# Reading the Interface Between a Minibinder and a RadC Family Protein

The surface this binder covers is built mostly from helices, with hydrophobic side chains lying among charged and polar ones. It belongs to a RadC family protein from *Ligilactobacillus faecis*, and the sequence used here may be a single domain of it.

Target sequence: MDLSKSGELRQKVNNYGAKQLEDAELLYLILAGIGTRSAEIFVKKYFEQHKFLGELCYYYKQDLVKSTLNETKQAQLLALAEFTRRYQSYARLTFGQFCSSKILGDYLVKRFGLQKQEKLWGIYLDTKNQLIAVEELFVGTLNAATVHPREVLGTALKYAAARFIVAHNHPSGQLEPSPNDIALTKRLKVCGEILGIPLLDHIIIGKDAYLSFSEAKILIN

The minibinder has 67 residues and meets the target with two helices and their neighboring loops.

Starting binder sequence: MPEEERLRLIRRLENILERIKQLPEESGNSPDSSDDSSGTPPGYSPEILEEVKELLEDVIEYLRKKL

In silico complex, binder last:
Amino acid sequence: MDLSKSGELRQKVNNYGAKQLEDAELLYLILAGIGTRSAEIFVKKYFEQHKFLGELCYYYKQDLVKSTLNETKQAQLLALAEFTRRYQSYARLTFGQFCSSKILGDYLVKRFGLQKQEKLWGIYLDTKNQLIAVEELFVGTLNAATVHPREVLGTALKYAAARFIVAHNHPSGQLEPSPNDIALTKRLKVCGEILGIPLLDHIIIGKDAYLSFSEAKILIN
Amino acid sequence: MPEEERLRLIRRLENILERIKQLPEESGNSPDSSDDSSGTPPGYSPEILEEVKELLEDVIEYLRKKL
């Protein structure tokens, strides 16, 4: 039993907020209330098989048949999975009209406009253009050598997405696409065409505004 | 993901992989394909096709390990 790890994470949340926790720390803290050993084992196993917390939405009772978790622990995990599914349903109701780059752009500015590091997000949509997930795919300066279609489209495939959008921020607040942004977008567009998962837009996020490649008629009609 | 949906996804990805193996590759360093008015596209970069094939193989393997 590692009470110091759980206590450290609780103090981190109380002092600095849950935003400071990595995905594994967050999942561990939620699960540790039913046993720190079981939480450690589950968290390690989960991230050996999955990359994102959002994949909890795919967990049902049959996915725990081989688990050593007792009924109480299984019930807590299934409740967390259901919470994840309901959150996604709420997001779909709120943003299920992502037929407009303005609605999405405004949302991304509010959510990510104050980021101090350059980051890239994938926004994955179903056949009805409803939101499946928003995932942080890359941190750092974007270029074709550092951002690979494997990461962007591999995530789309794992989510069974029908379409996708990419977004990245410019910490400076400047909205004009760089030559690297344009090159990356061209590459993702071609890969999406081959896979049958079209790239719908690329959104550049400033502090108070956004630029949409689709609105600006840059590479995307 | 329910097992049935995962298996369906794997089969879909395998079908895409087979289709990609049959896609035309871009001809050497000839940018002008003016002699082809049949509507046949010039093809895809071998580098992009290989990257997509490797991507599909990685995801299929990932999904199979959950079985």

Every structure and outcome here is a computational prediction, and none comes from an experiment. Each mutant changes only the binder and is compared with the working design, the best one so far.

## Polar contacts of the second helix

The binder's Glu51 rests on the target's Pro149 and forms a salt bridge with its Arg187. The binder's Tyr62 lies against target Gln49, His50 and Lys158, hydrogen bonding to His50 and Glu55. What does Glu51Arg + Tyr62Phe do?

It brings a large predicted loss, and the binder can no longer be placed reliably. Repulsion from the target's Arg187 is a plausible cause, but phenylalanine also lacks tyrosine's hydroxyl, and the effects cannot be separated here.

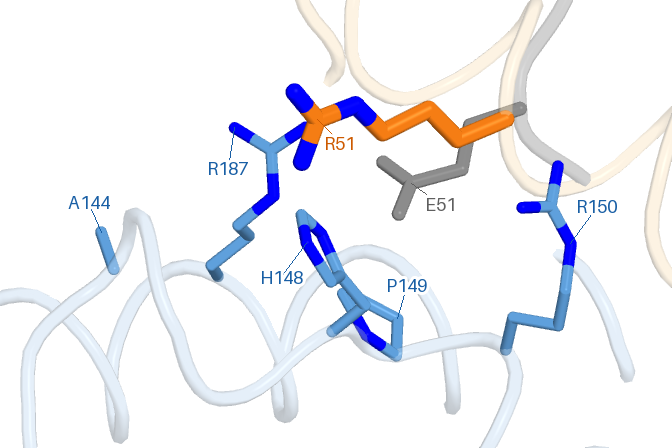
Glu51Arg, with the mutant laid onto the earlier pose, shows the old side chain in gray, the new in orange, and target Ala144, His148, Pro149, Arg150 and Arg187 in blue. Each close-up shows one of several predicted models, with close polar atoms joined by dashes; the text follows the consensus of the predictions, so the two can differ.

The binder's Asp58 forms a salt bridge with the target's Arg150. How does the uncharged Asp58Met compare?

The modelled interface deteriorates. Methionine lies against Arg150 without pairing with its charge, while binder Glu51 gains a hydrogen bond to target His148. The missing salt bridge may be the cost, at least in this version of the binder.

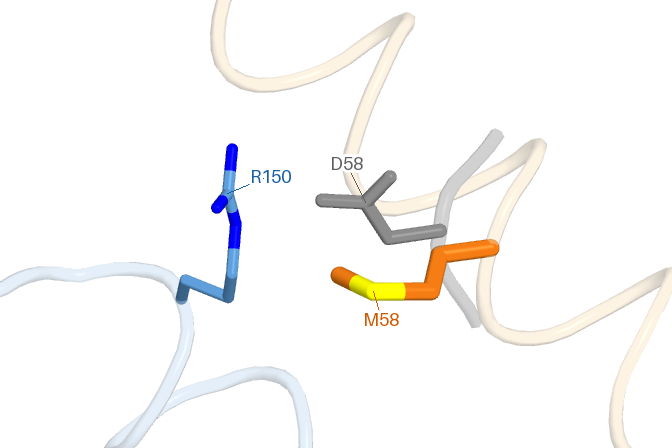
Asp58Met is shown beside the target's Arg150.

## The amino terminus

In the binder's opening loop, Pro2 sits against the target's Tyr60. What follows from Pro2Ser?

The prediction hardly moves, so proline stays. Serine makes no lasting contact with the target, which suggests that the proline contact contributes little.

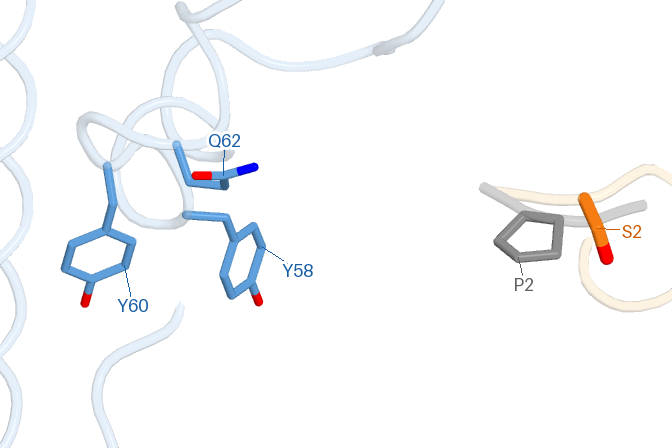
Pro2Ser appears with target Tyr58, Tyr60 and Gln62.

Next door, binder Met1 touches the target's Tyr58 and shares a backbone hydrogen bond with it. What about Met1Gln?

The calculation is indifferent, and the starting sequence remains the working design. Glutamine finds no steady partner, but binder Leu56 reaches target Leu157 and binder Lys66 pairs with target Asp63. These contacts may compensate, or the tip of the chain may matter little.

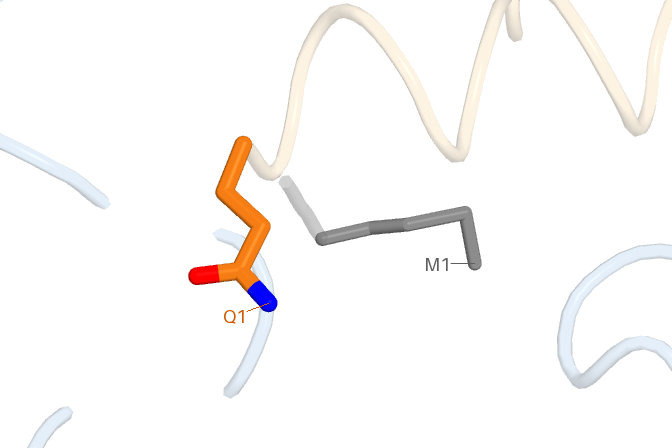
Met1Gln is shown with the old binder laid onto the new pose and no target residue near enough to draw.

## Around the target's Leu195 and Ala160

The binder's Val52 nestles among target Cys191, Ile194 and Leu195. What happens when Val52Trp enlarges it?

The mutant is strongly disfavored by the calculation, which finds no trustworthy placement for the binder. The likely reason is that a site fitted by valine has no room for an indole ring.

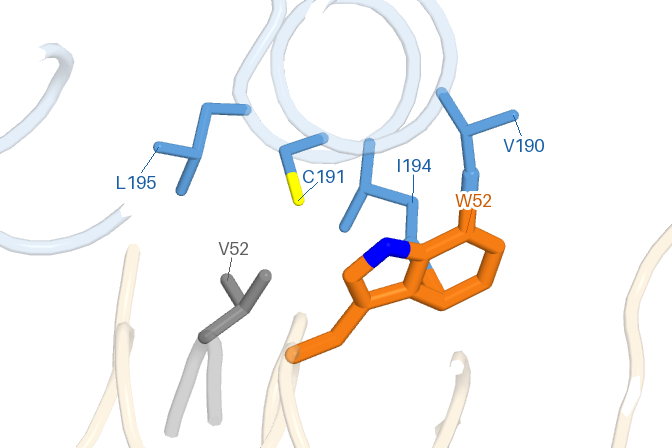
Val52Trp is drawn with target Val190, Cys191, Ile194 and Leu195.

From the first helix, binder Ile16 also touches the target's Leu195. How does Ile16Arg fare?

It is expected to help, and it enters the working design. Arginine keeps the contact with Leu195 and adds a hydrogen bond to its backbone, while binder Leu49 and Leu56 meet target Ile194 and Leu157, respectively. Arginine probably suits the spot because its hydrocarbon stem can cover a leucine while its tip reaches a carbonyl.

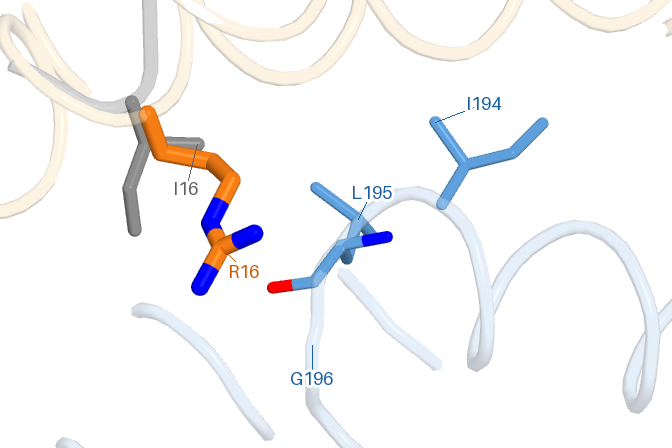
Ile16Arg is shown near target Ile194, Leu195 and Gly196.

On the same binder helix, Glu5 has no stable target contact and Arg12 only grazes the target's Ala160. What comes of Glu5Lys + Arg12Asn?

There is no clear predicted change, and the pair is set aside. Neither new side chain engages the target, which probably explains the tolerance. Elsewhere, binder Val59 picks up target Gly154 and binder Tyr62 picks up target His50, without evident benefit.

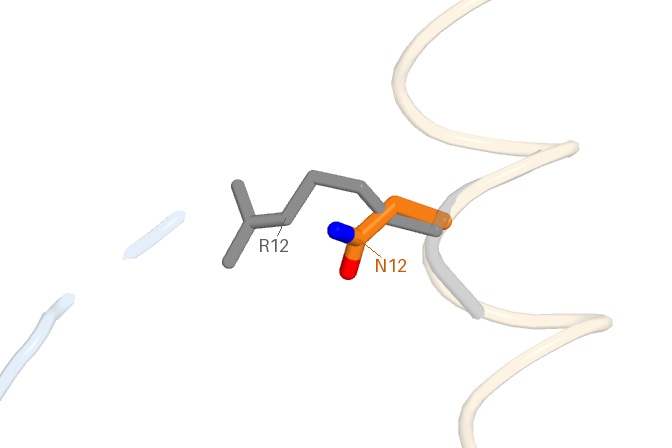
Arg12Asn is shown with the old binder overlaid on the new pose and no target residue within drawing range.

## The face from the target's Pro149 to Lys158

Binder Glu51 still meets target Pro149 and Arg187, and binder Val59 leans on target Leu157. What if one shrinks and the other grows, in Glu51Ala + Val59Trp?

The modelled interface deteriorates sharply. Alanine gives up the salt bridge and merely brushes target His148. Tryptophan spreads over target Phe52, Leu157 and Lys158, while binder Tyr62 loses its contact with Lys158. Lost charge pairing, crowding or both could be responsible.

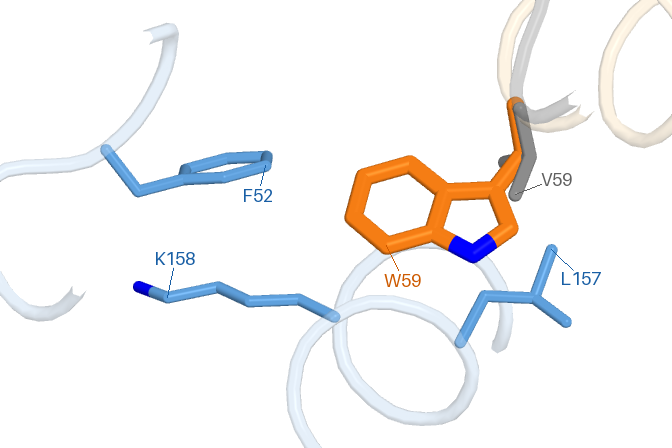
Val59Trp appears with target Phe52, Leu157 and Lys158, the old binder laid onto the new pose.

Midway between those positions, binder Leu55 contacts target Arg150, Leu153, Gly154 and Leu157. What is the effect of its isomer, in Leu55Ile?

The result is a predicted gain, and isoleucine is carried forward. It sits against target Pro149 and Arg150, while binder Val59 now touches target Gly154. Since isoleucine reaches less of the target, the benefit may lie in how its branching near the backbone seats the helix, though the contacts do not settle this.

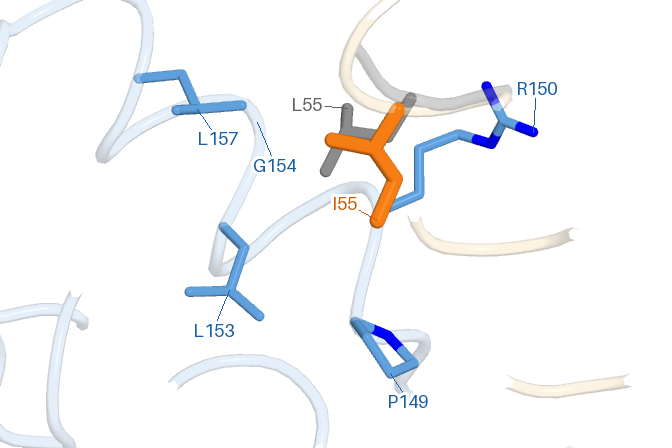
Leu55Ile is drawn with target Pro149, Arg150, Leu153, Gly154 and Leu157, the old binder laid onto the new pose.

With binder Ile55 against target Pro149 and Arg150, and binder Arg12 skimming target Ala160, what does Arg12Lys + Ile55Glu do?

It is expected to hurt a great deal. Glutamate touches target Arg150 and Gly154 and even forms a salt bridge with the arginine, but binder Val59 loses Gly154, and the new lysine has no regular partner. Burying a carboxylate may cost more than the bridge repays, although that mutation is not tested alone.

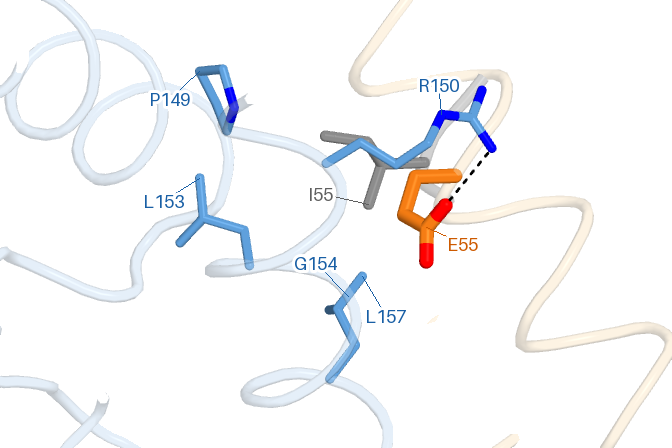
Ile55Glu is shown among target Pro149, Arg150, Leu153, Gly154 and Leu157.

## The loops and the charged rim

The binder's terminal Leu67 has no persistent contact in the working design. Does Leu67Met change anything?

The prediction stays about level, and leucine remains. Methionine brushes target Gln62 and Asp63, and binder Pro2 regains target Tyr60, contacts that seem too peripheral to matter.

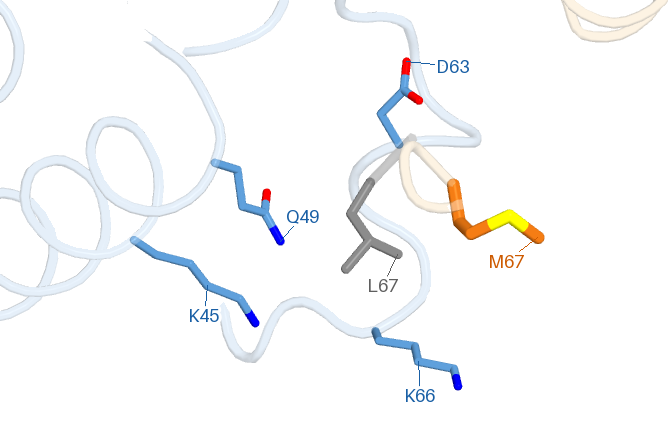
Leu67Met appears with target Lys45, Gln49, Asp63 and Lys66.

Consider again binder Glu51, beside target Pro149 and paired with target Arg187. How does Glu51Tyr fare on its own?

It is disfavored by the calculation. Tyrosine keeps the proline contact and hydrogen bonds to the backbone of target Arg150, but the salt bridge is gone. Every mutant lacking this glutamate fares worse, which points to a preference for negative charge here.

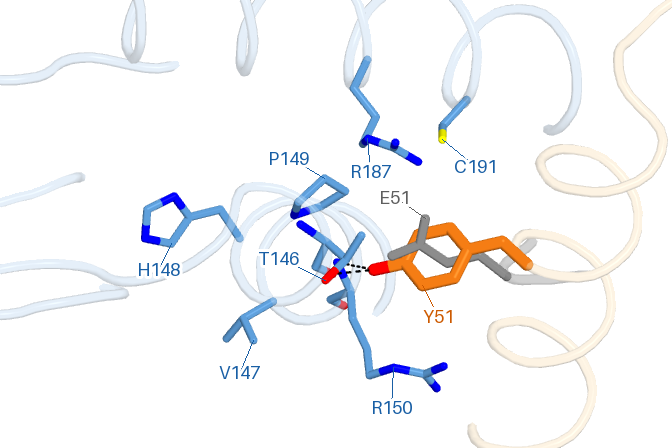
Glu51Tyr is drawn with target Thr146, Val147, His148, Pro149, Arg150, Arg187 and Cys191.

Neither Glu47 nor Leu67 of the binder holds steadily to the target. What should we expect from Glu47Gln + Leu67Ser?

The modelled interface is essentially unchanged, and neither mutation is kept. The replacements also stay unengaged, so they presumably have little to influence.

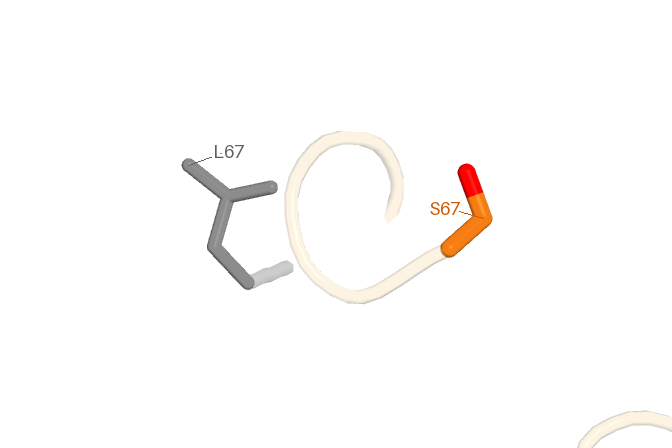
Leu67Ser is shown with the old binder laid onto the new pose and no target residue close enough to include.

In the binder's connecting loop, Leu23 just reaches the target's Ile194. Where does Leu23Ile lead?

It gives neither a predicted gain nor a loss, and it is not adopted. Isoleucine makes the same glancing contact, probably too light for shape to count.

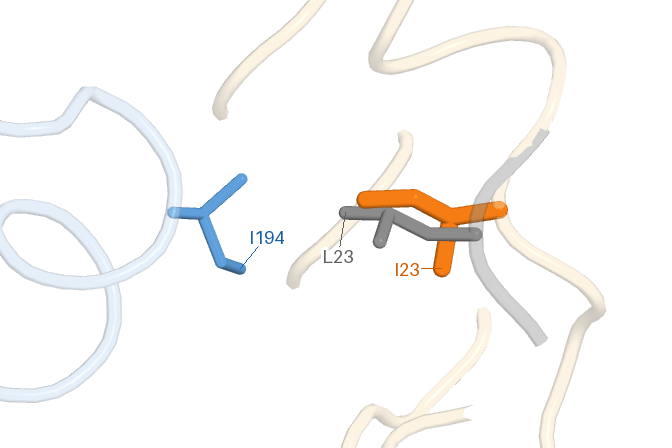
Leu23Ile appears beside the target's Ile194.

Binder Asp58 pairs with target Arg150, and binder Tyr62 at this stage rests on target Lys158. What happens with Asp58Arg + Tyr62Phe?

The calculation rates it about the same, so the working design stands. The new arginine lies against Arg150 despite their like charges, and phenylalanine keeps Lys158. The binder's Leu9, Glu54 and Val59 lose their respective contacts with target Ala160, Arg150 and Lys158. These changes do not explain the neutral outcome, and they caution against concluding from Asp58Met that the salt bridge is essential.

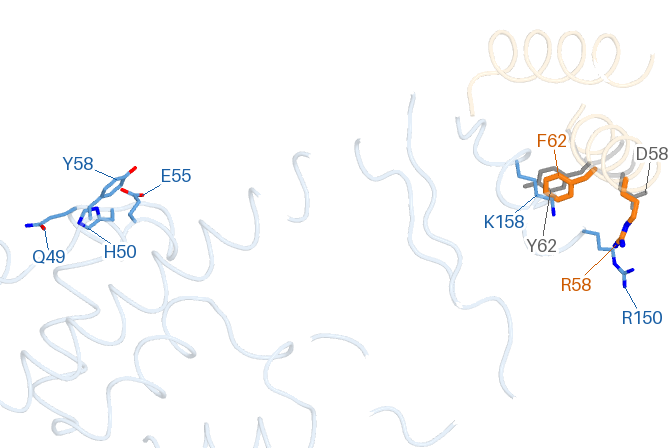
Tyr62Phe and Asp58Arg are drawn with target Gln49, His50, Glu55, Tyr58, Arg150 and Lys158.

Back at the binder's unengaged Leu67, what does a positive charge do, in Leu67Lys?

It makes no appreciable predicted difference and is left out. Lysine finds no lasting partner, consistent with a loosely held chain end.

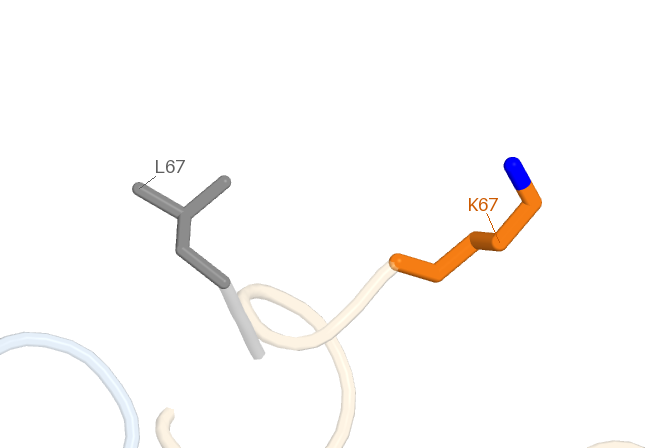
Leu67Lys is shown with the old binder overlaid on the new pose and no target residue near enough to appear.

## Around the target's Lys158

Binder Leu9 touches target Ala160, while binder Tyr62 lies on target Lys158. How does Leu9Arg + Tyr62Trp compare?

The modelled interface improves, and both mutations join the working design. Arginine hydrogen bonds to the backbone of target Leu157 and Lys158. Tryptophan lies against target His50, Tyr58 and Lys158, with hydrogen bonds to His50, Glu55 and the backbone of Gln49. Binder Met1, Pro2 and Ile55 also gain contacts with target Asp63, Tyr60 and Leu153, respectively. The arginine may satisfy exposed carbonyls at a helix end, and the larger ring may fill its site better, but neither can be credited alone.

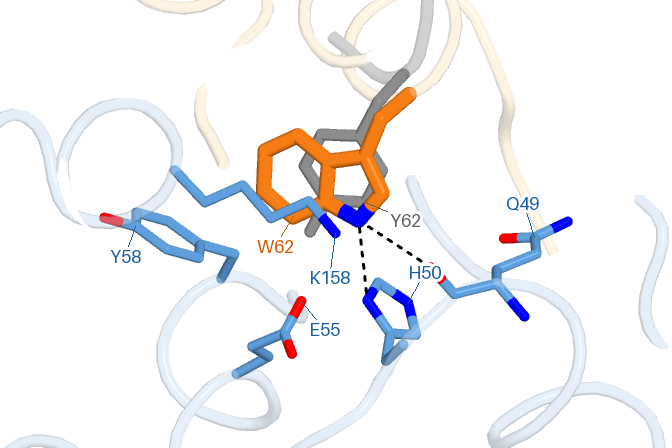
Tyr62Trp is shown among target Gln49, His50, Glu55, Tyr58 and Lys158.

Binder Val52 sits among target Cys191, Ile194 and Leu195, whereas binder Leu63 has no consistent contact. What results from Val52Ala + Leu63Tyr?

The prediction is about even, and the pair is not retained. Alanine keeps Ile194 and Leu195 but loses Cys191. Tyrosine touches target Lys158 and takes over the hydrogen bonds to the Leu157 and Lys158 backbone from binder Arg9, which shifts to target Tyr58 and Ala160. Binder Trp62 loses its hydrogen bond to target His50. The mutant appears to trade contacts, so gains and losses may cancel.

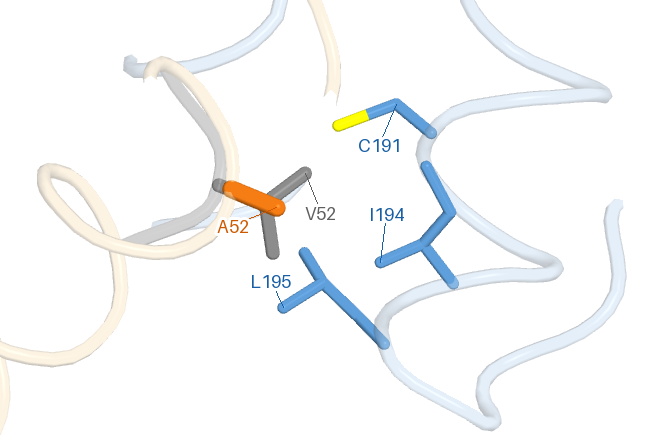
Val52Ala appears with target Cys191, Ile194 and Leu195.

## The whole interface

The best design carries Leu9Arg + Ile16Arg + Leu55Ile + Tyr62Trp. It shows a large predicted gain over the start, and its interface is modelled with confidence.

Final binder sequence: MPEEERLRRIRRLENRLERIKQLPEESGNSPDSSDDSSGTPPGYSPEILEEVKEILEDVIEWLRKKL

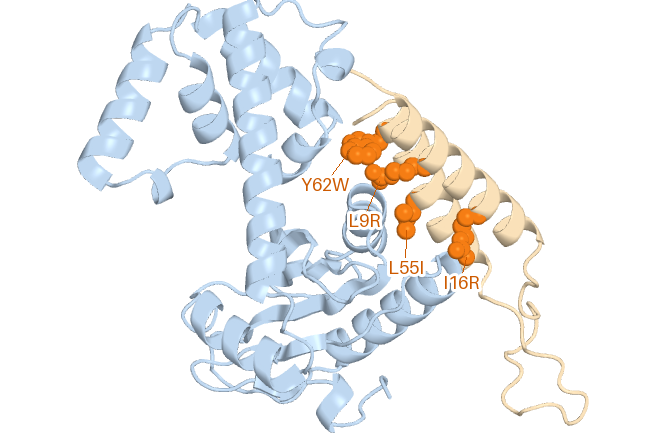
The final complex has the target in pale blue, the binder in pale orange, and the side chains that differ from the start as orange spheres.

What, then, does this target want? The predictions favor compact hydrophobic side chains along the binder's second helix: Val52 against target Cys191, Ile194 and Leu195, and Ile55, Leu56 and Val59 along the target face from Pro149 to Lys158. Tryptophan at binder position 52 is strongly disfavored, as are the double mutants with tryptophan at 59 or glutamate at 55.

At the rim, they favor an acidic binder residue 51 facing target Arg187. Binder Glu54 and Asp58 pair with target Arg150, though the evidence that these bridges are needed is mixed.

Around that core, the predictions favor long or broad side chains that can donate hydrogen bonds. Binder Arg16 rests on target Leu195, although its backbone hydrogen bond is absent from the final model. Binder Arg9 and Trp62 are favored as a pair, with the arginine at the backbone of target Leu157 and Lys158 and the ring among target His50, Tyr58 and Lys158. The mutations tried at the binder's ends and in its connecting loop make little predicted difference, even though both ends touch the target in the final model.